The target is a DUF3077 domain-containing protein from Salinicola. The site considered here is made mostly of helices, with a few loop residues near the N-terminus, and it mixes nonpolar surface with polar and charged side chains.

Target sequence: MSQNITQPSIITLMRAADFEQISLVTTTRTFSICMNHNSAIAFGLEAAISRAVDAGECDGNTLQQMHAGAQLLAERLRQQARDMEELTGTLAALQSKARSHE

We begin with a helical minibinder of 91 residues: MSPEERERRLRRLRRLIDEKGREELERLKRILDSGGLPEKAEAFLRIAEWFIGEAEEAVSLRPTPQFLDFAEQYLEFAIEFLREFRRRFVR

This is the structural model for those sequences.
């Protein structure tokens, strides 16, 4: 199934799978891969913009491509920030549960 | 990496994503849809599908070798969840 606005986050799915210990390692590694992926997108975008600034011009096709890249990056970051907030809540809940059993 | 080597690697990786990822996922979804499996079984396939989608996005258009590395990592996770689904719930 592809992701859409009604699709649960990857964090919710991992909790449903009861994959807790492996899910935490997989989740943190997933965020790492996603951040490096975003960094590569941002680097390519910055390089393209820098060339256009140095040249003092940018044709419309190149501008459209840079705009699409920026939109993709923004969408990815927004989604991943929401996923990170959900992970934070999950970890806080686990921490609270552990202390209540002391 | 030469342009020719990059293009061959991209074609191979796209084929792997399709065959080991998307096609295998669809096969396992048919097993899930036949019923009788616990609710968590579906979660494994949805996680695998999530990773397959990320891999497909990473190889869209003309990715750099770094994007190919990302796609391979996403596919590896997807394959892991598909394998776990088979191990736990099939047969």
């Amino acid at each position: 199934m592809s992701q859409n606005i009604t699709q649960p986050s990857i964090i919710t799915l991992m909790r449903a799978a009861d994959f807790e210990q492996i899910s935490l390692v997989t989740t943190t590694r997933t965020f790492s891969i996603c951040m490096n992926h975003n960094s590569a997108i941002a680097f390519g975008l910055e390089a393209a913009i820098s060339r256009a600034v140095d040249a003092g011009e940018c044709d419309g096709n190149t501008l459209q491509q840079m705009h699409a890249g920026a939109q993709l990056l923004a969408e990815r970051l927004r989604q991943q920030a929401r996923d990170m907030e959900e992970l934070t809540g999950t970890l806080a809940a686990l921490q609270s549960k552990a202390r209540s059993h002391e | 990496m030469s342009p020719e080597e990059r293009e061959r690697r991209l074609r191979r990786l796209r084929r792997l994503i399709d065959e080991k990822g998307r096609e295998e996922l669809e096969r396992l979804k048919r097993i899930l849809d036949s019923g009788g499996l616990p609710e968590k079984a579906e979660a494994f396939l949805r996680i695998a599908e999530w990773f397959i989608g990320e891999a497909e996005e990473a190889v869209s258009l003309r990715p750099t070798p770094q994007f190919l590395d990302f796609a391979e990592q996403y596919l590896e996770f997807a394959i892991e969840f598909l394998r776990e689904f088979r191990r736990r719930f099939v047969r």

Every structure and outcome below reflects how a computer model sees the interface, and none comes from an experiment. Each candidate adds a mutation to the baseline, the best design so far, and only an improvement is carried forward.

## Candidate 1: Y74F

With Y74F, the binder likely ranks below the baseline. Y74, on the binder's third helix, lies against target I33 and C34 and hydrogen-bonds to target H37. Phenylalanine keeps the ring but lacks the hydroxyl, and the binder can no longer be placed reliably. We infer that the hydrogen bond helps fix its position.

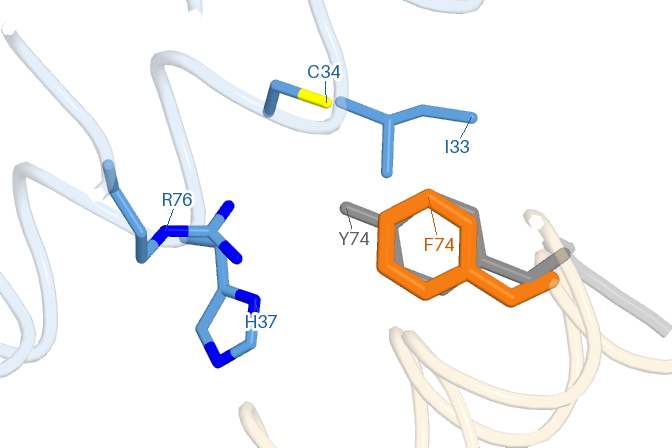
Y74F beside target I33, C34, H37 and R76, with the old side chain in gray, the new one in orange and target residues in blue. These views use one predicted model apiece and draw its polar contacts as dashes; only those that persist from model to model count as bonds in the text.

## Candidate 2: L10R

Should L10R be adopted, the target is expected to be held more weakly. Binder L10, on the first helix, has no lasting contact with the target, yet arginine leaves the binding mode uncertain. Contacts do not explain this; the charge may disturb the binder's own fold.

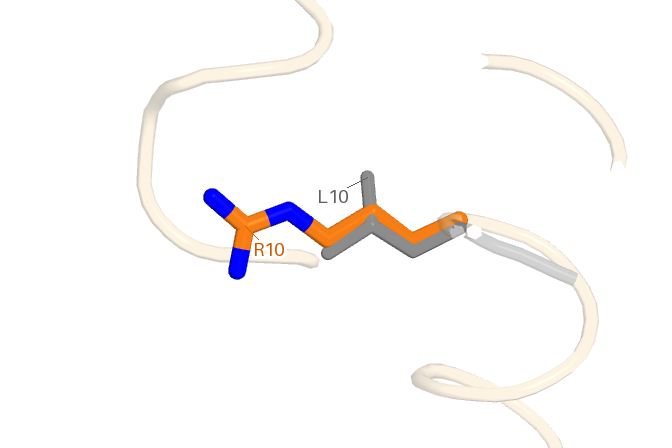
L10R laid onto the earlier design's pose, with no target residue near enough to draw.

## Candidate 3: Q66I

The verdict on Q66I is reduced predicted binding. Q66, early in the binder's third helix, only grazes target A40, and with isoleucine no dependable arrangement emerges. So light a contact explains little, though a β-branched side chain may fit this part of the helix poorly.

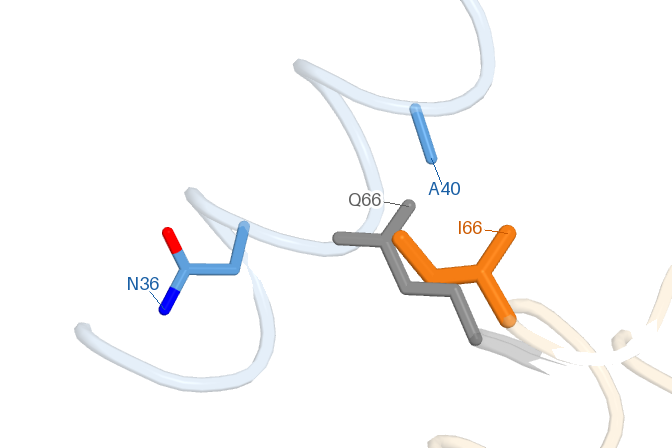
Q66I with target N36 and A40.

## Candidate 4: F70N

With F70N, the design is predicted to fall below the baseline. The ring of binder F70, on the third helix, covers target I33, N36 and H37. With asparagine, the binder's placement becomes doubtful, probably because a small amide cannot replace that broad packing surface.

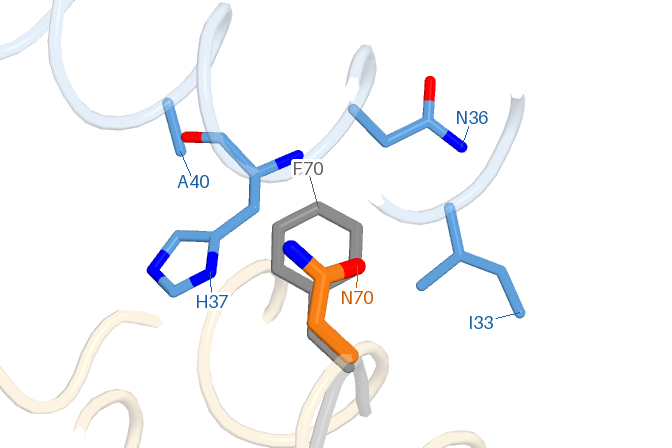
F70N with target I33, N36, H37 and A40.

## Candidate 5: R62W

Should R62W be adopted, the target is predicted to be held far more tightly. R62 sits in the loop between the binder's second and third helices and makes no consistent target contact. Tryptophan settles against target I41, G44 and L45. Glycine has no side chain, so it can leave a hollow among larger nonpolar neighbors, and covering this patch with a flat indole plausibly explains the gain.

The binder also shifts: its E57 meets target L72 and its F70 meets target A40, while its Y74 loses contact with target C34. This candidate becomes the baseline.

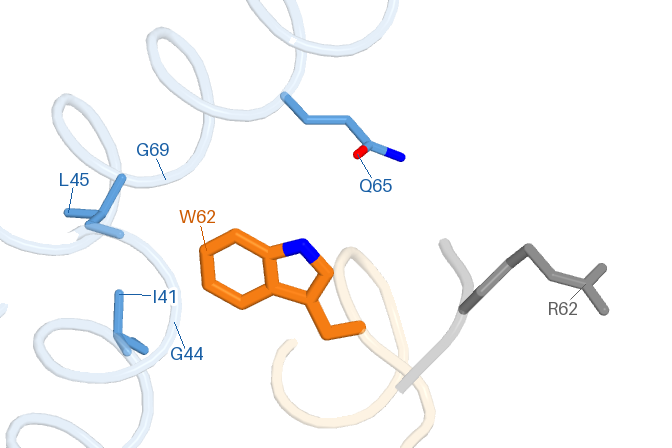
R62W with target I41, G44, L45, Q65 and G69, the old binder laid onto the new pose.

## Candidate 6: F70D

The computed verdict on F70D is greatly reduced binding. Binder F70 now rests on target N36, H37 and A40, and aspartate leaves no well-defined complex. As with asparagine, the ring is lost, and burying a carboxylate would probably add the cost of stripping away its water.

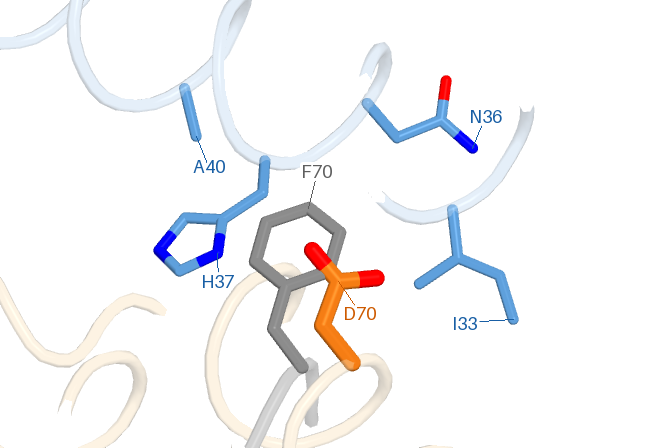
F70D with target I33, N36, H37 and A40.

## Candidate 7: E57H

With E57H, the binder likely ranks far below the baseline. E57, on the binder's second helix, forms a salt bridge with target R76, hydrogen-bonds to the backbone of target M1, and lies against target M1 and L72. Histidine maintains none of these contacts, which suggests that both the reach and the negative charge of glutamate matter.

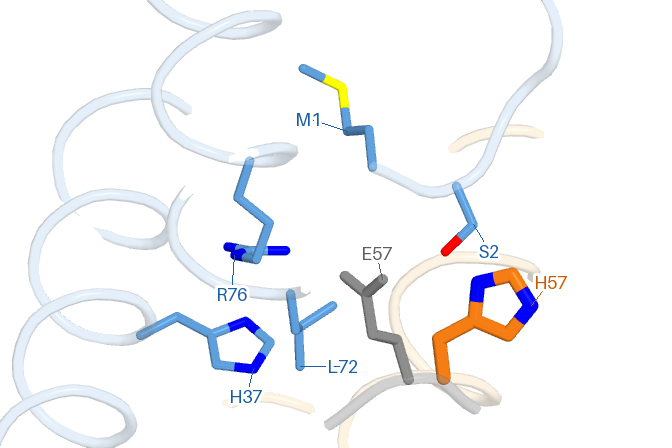
E57H with target M1, S2, H37, L72 and R76.

## Candidate 8: L61I

If L61I is adopted, we expect the target to be held about equally tightly. Binder loop residue L61 touches target A68, and isoleucine reaches target L72 as well. Binder W62 adds contact with target G69, while binder Q73 loses target I33. The changes appear to balance, and the baseline keeps leucine.

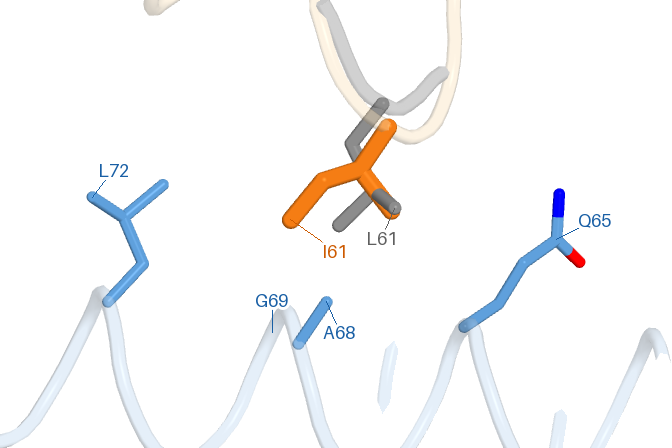
L61I with target Q65, A68, G69 and L72.

## Candidate 9: Q73E

The verdict on Q73E is essentially unchanged predicted binding. At this third-helix position, both side chains lean on target I33, as their similar shapes would suggest. A hydrogen bond appears between binder W50 and target Q3 without evident benefit, so glutamine stays.

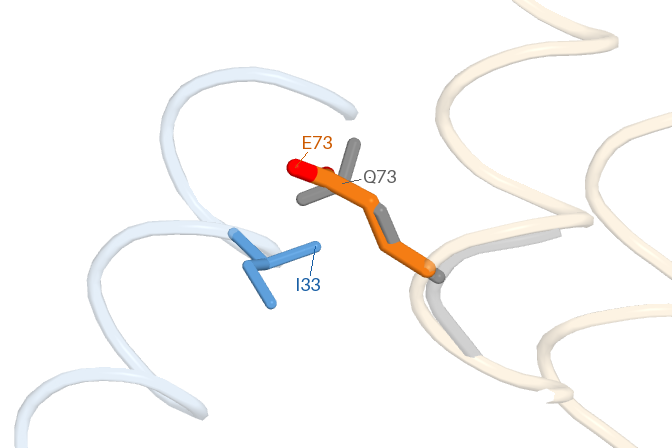
Q73E with target I33.

## Candidate 10: E54W

With E54W, the design is expected to rank below the baseline. Binder E54, on the second helix, makes a salt bridge with target R76. Tryptophan lies against that arginine instead, and the bridge from binder E57 disappears too. An aromatic contact seems a poor exchange for the paired charges.

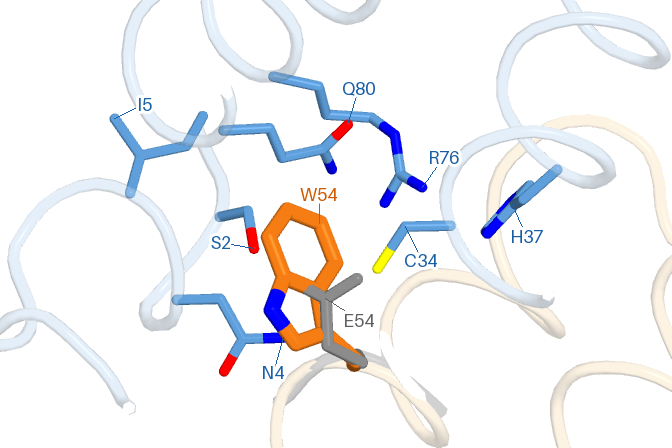
E54W amid target residues including C34, H37, R76 and Q80.

## Candidate 11: F77L

Should L77 replace F77, the modelled grip on the target tightens. On the binder's third helix, phenylalanine presses against target I33, whereas leucine lightly brushes target T26, R29, T30 and I33. These faint contacts do not readily explain the gain; perhaps the smaller side chain lets the surrounding surfaces fit better. F77L joins R62W in the baseline.

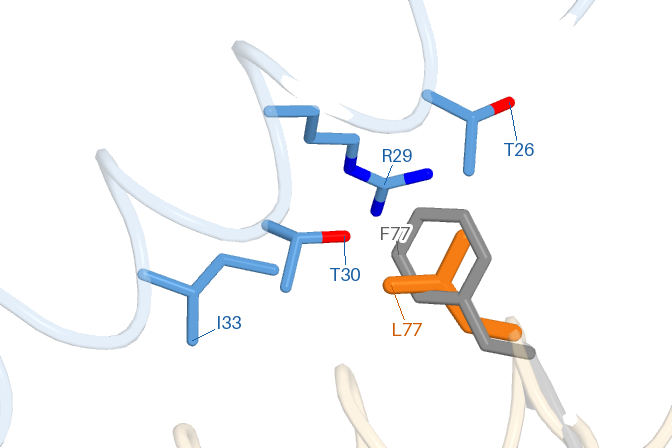
F77L with target T26, R29, T30 and I33.

## Candidate 12: L77N

For L77N, the computed verdict is reduced binding. Of leucine's light contacts, asparagine retains only target I33, and binder Y74 loses a hydrogen bond to target R76. Since leucine outranks both phenylalanine and asparagine, the position seems to prefer a nonpolar side chain of moderate size.

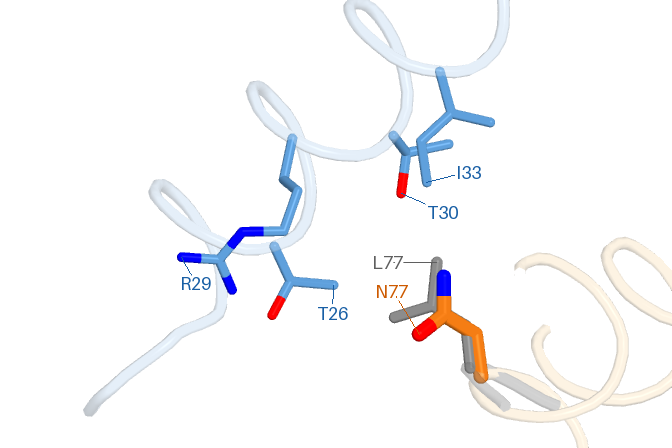
L77N with target T26, R29, T30 and I33.

## Candidate 13: Q73W

With Q73W, the binder likely falls far below the baseline. Tryptophan rests on target I33, as glutamine does. Elsewhere, binder R88 gains a hydrogen bond to target Q21, while binder Y74 loses its bond to target R76. Glutamate is tolerated at position 73, so the indole's bulk may be what upsets the neighboring contacts.

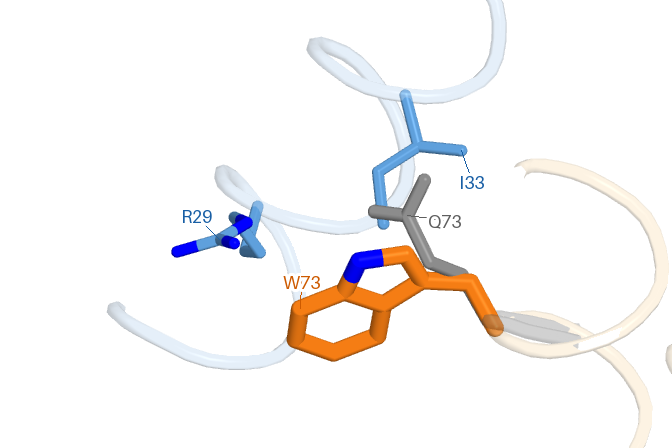
Q73W with target R29 and I33.

## Candidate 14: E54L

Should E54L be adopted, the target is predicted to be held far more weakly. The salt bridge to target R76 gives way to a glancing touch, and binder F51 loses contact with target M14. Both nonpolar replacements at position 54 fare worse, pointing to the charge as the useful feature.

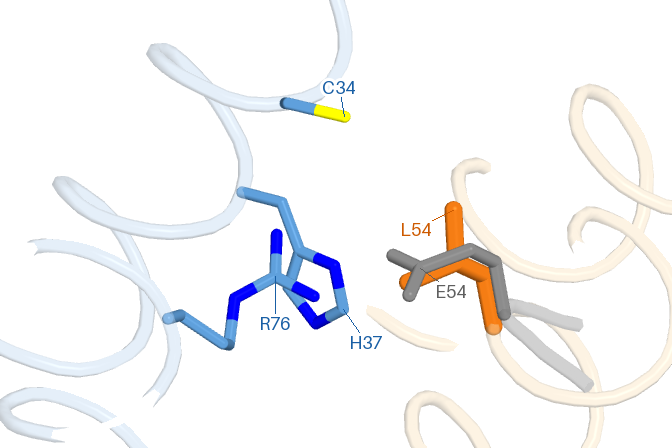
E54L with target C34, H37 and R76.

## Candidate 15: F67D

The verdict on F67D is sharply reduced predicted binding. Binder F67, on the third helix, nestles against target H37, A40 and I41. With aspartate, the prediction finds no trustworthy placement. A short, charged side chain presumably cannot cover this largely nonpolar patch.

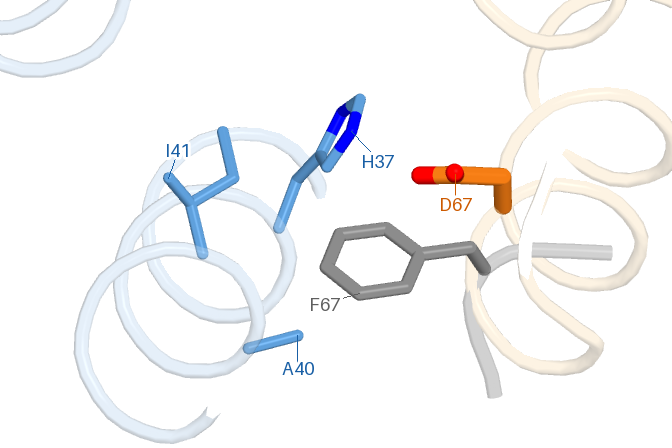
F67D with target H37, A40 and I41.

## Candidate 16: K40N

With K40N, the binder likely ranks above the baseline. K40, on the binder's second helix, forms a salt bridge with target D18 in the starting design, but in the baseline it only skims target A16, A17 and D18. Asparagine hydrogen-bonds to the backbone of target A17 and fits against target A17 and F19. A short amide may suit this close approach better than a long, flexible lysine. K40N is carried forward.

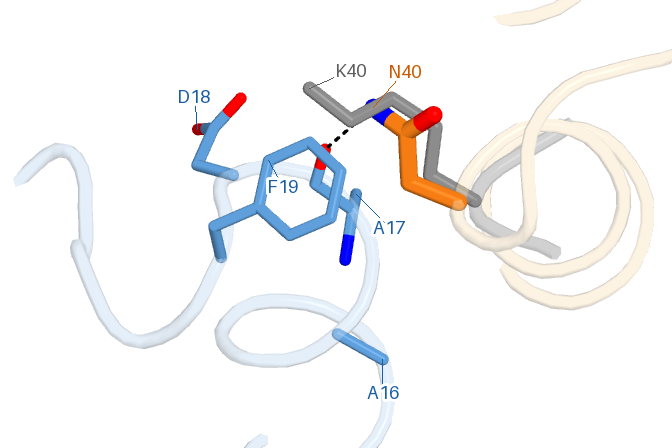
K40N with target A16, A17, D18 and F19.

## Candidate 17: E76W

If E76W is adopted, we expect a weaker hold on the target. Binder E76, on the third helix, forms a salt bridge with target R29. Tryptophan finds no stable partner, and binder N40 loses contact with target F19. The missing charge pair is the simplest explanation, and glutamate stays.

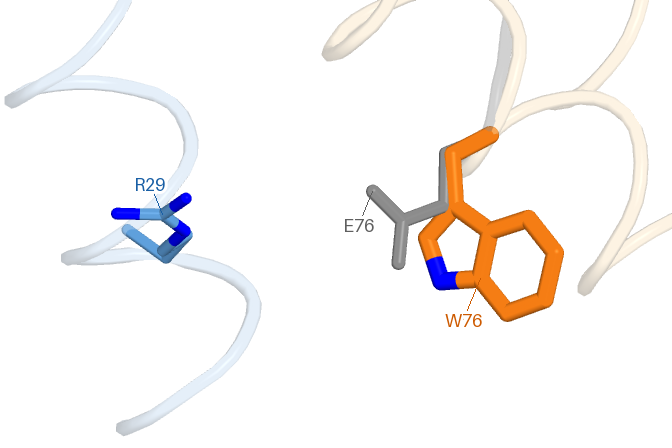
E76W with target R29.

## The resulting design and its lessons

The best design overall is K40N+R62W+F77L. It is predicted to bind far better than the start, and its interface is modelled with confidence.

Final sequence: MSPEERERRLRRLRRLIDEKGREELERLKRILDSGGLPENAEAFLRIAEWFIGEAEEAVSLWPTPQFLDFAEQYLELAIEFLREFRRRFVR

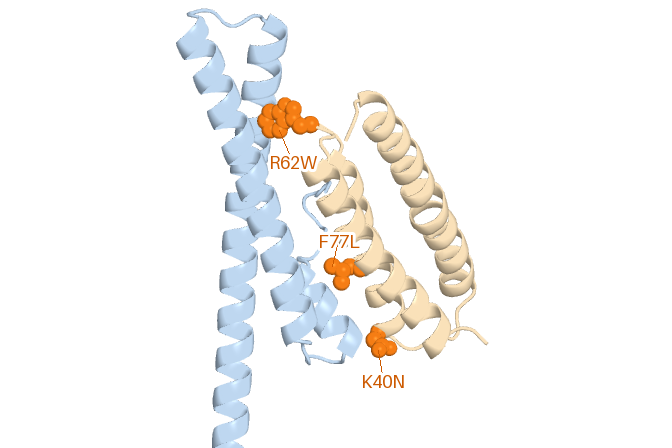
The whole final complex, with the target in pale blue, the binder in pale orange and side chains that differ from the start as orange spheres.

The predictions favor aromatic side chains along the target helix that spans I33 to L45. Binder W62 covers the patch around target G44, binder F67 and F70 gather around target H37 and A40, and binder Y74 combines packing with a hydrogen-bonding hydroxyl. Binder I47, W50 and F51 extend the interface over target I10, M14 and T30, although no candidate tests them.

They also favor glutamates opposite the target's arginines: binder E54 and E57 for target R76, and binder E76 for target R29. Elsewhere, moderate size does best, with leucine at binder position 77, asparagine at 40, and glutamine or glutamate at 73. Leucine and isoleucine serve about equally at 61.

The predictions disfavor small polar or charged replacements for the binder's rings at 67 and 70, loss of its hydroxyl at 74, removal of the paired acids, and extra bulk at 73. Binder L10 and Q66 add a caution: a position with little or no target contact is not necessarily free to change.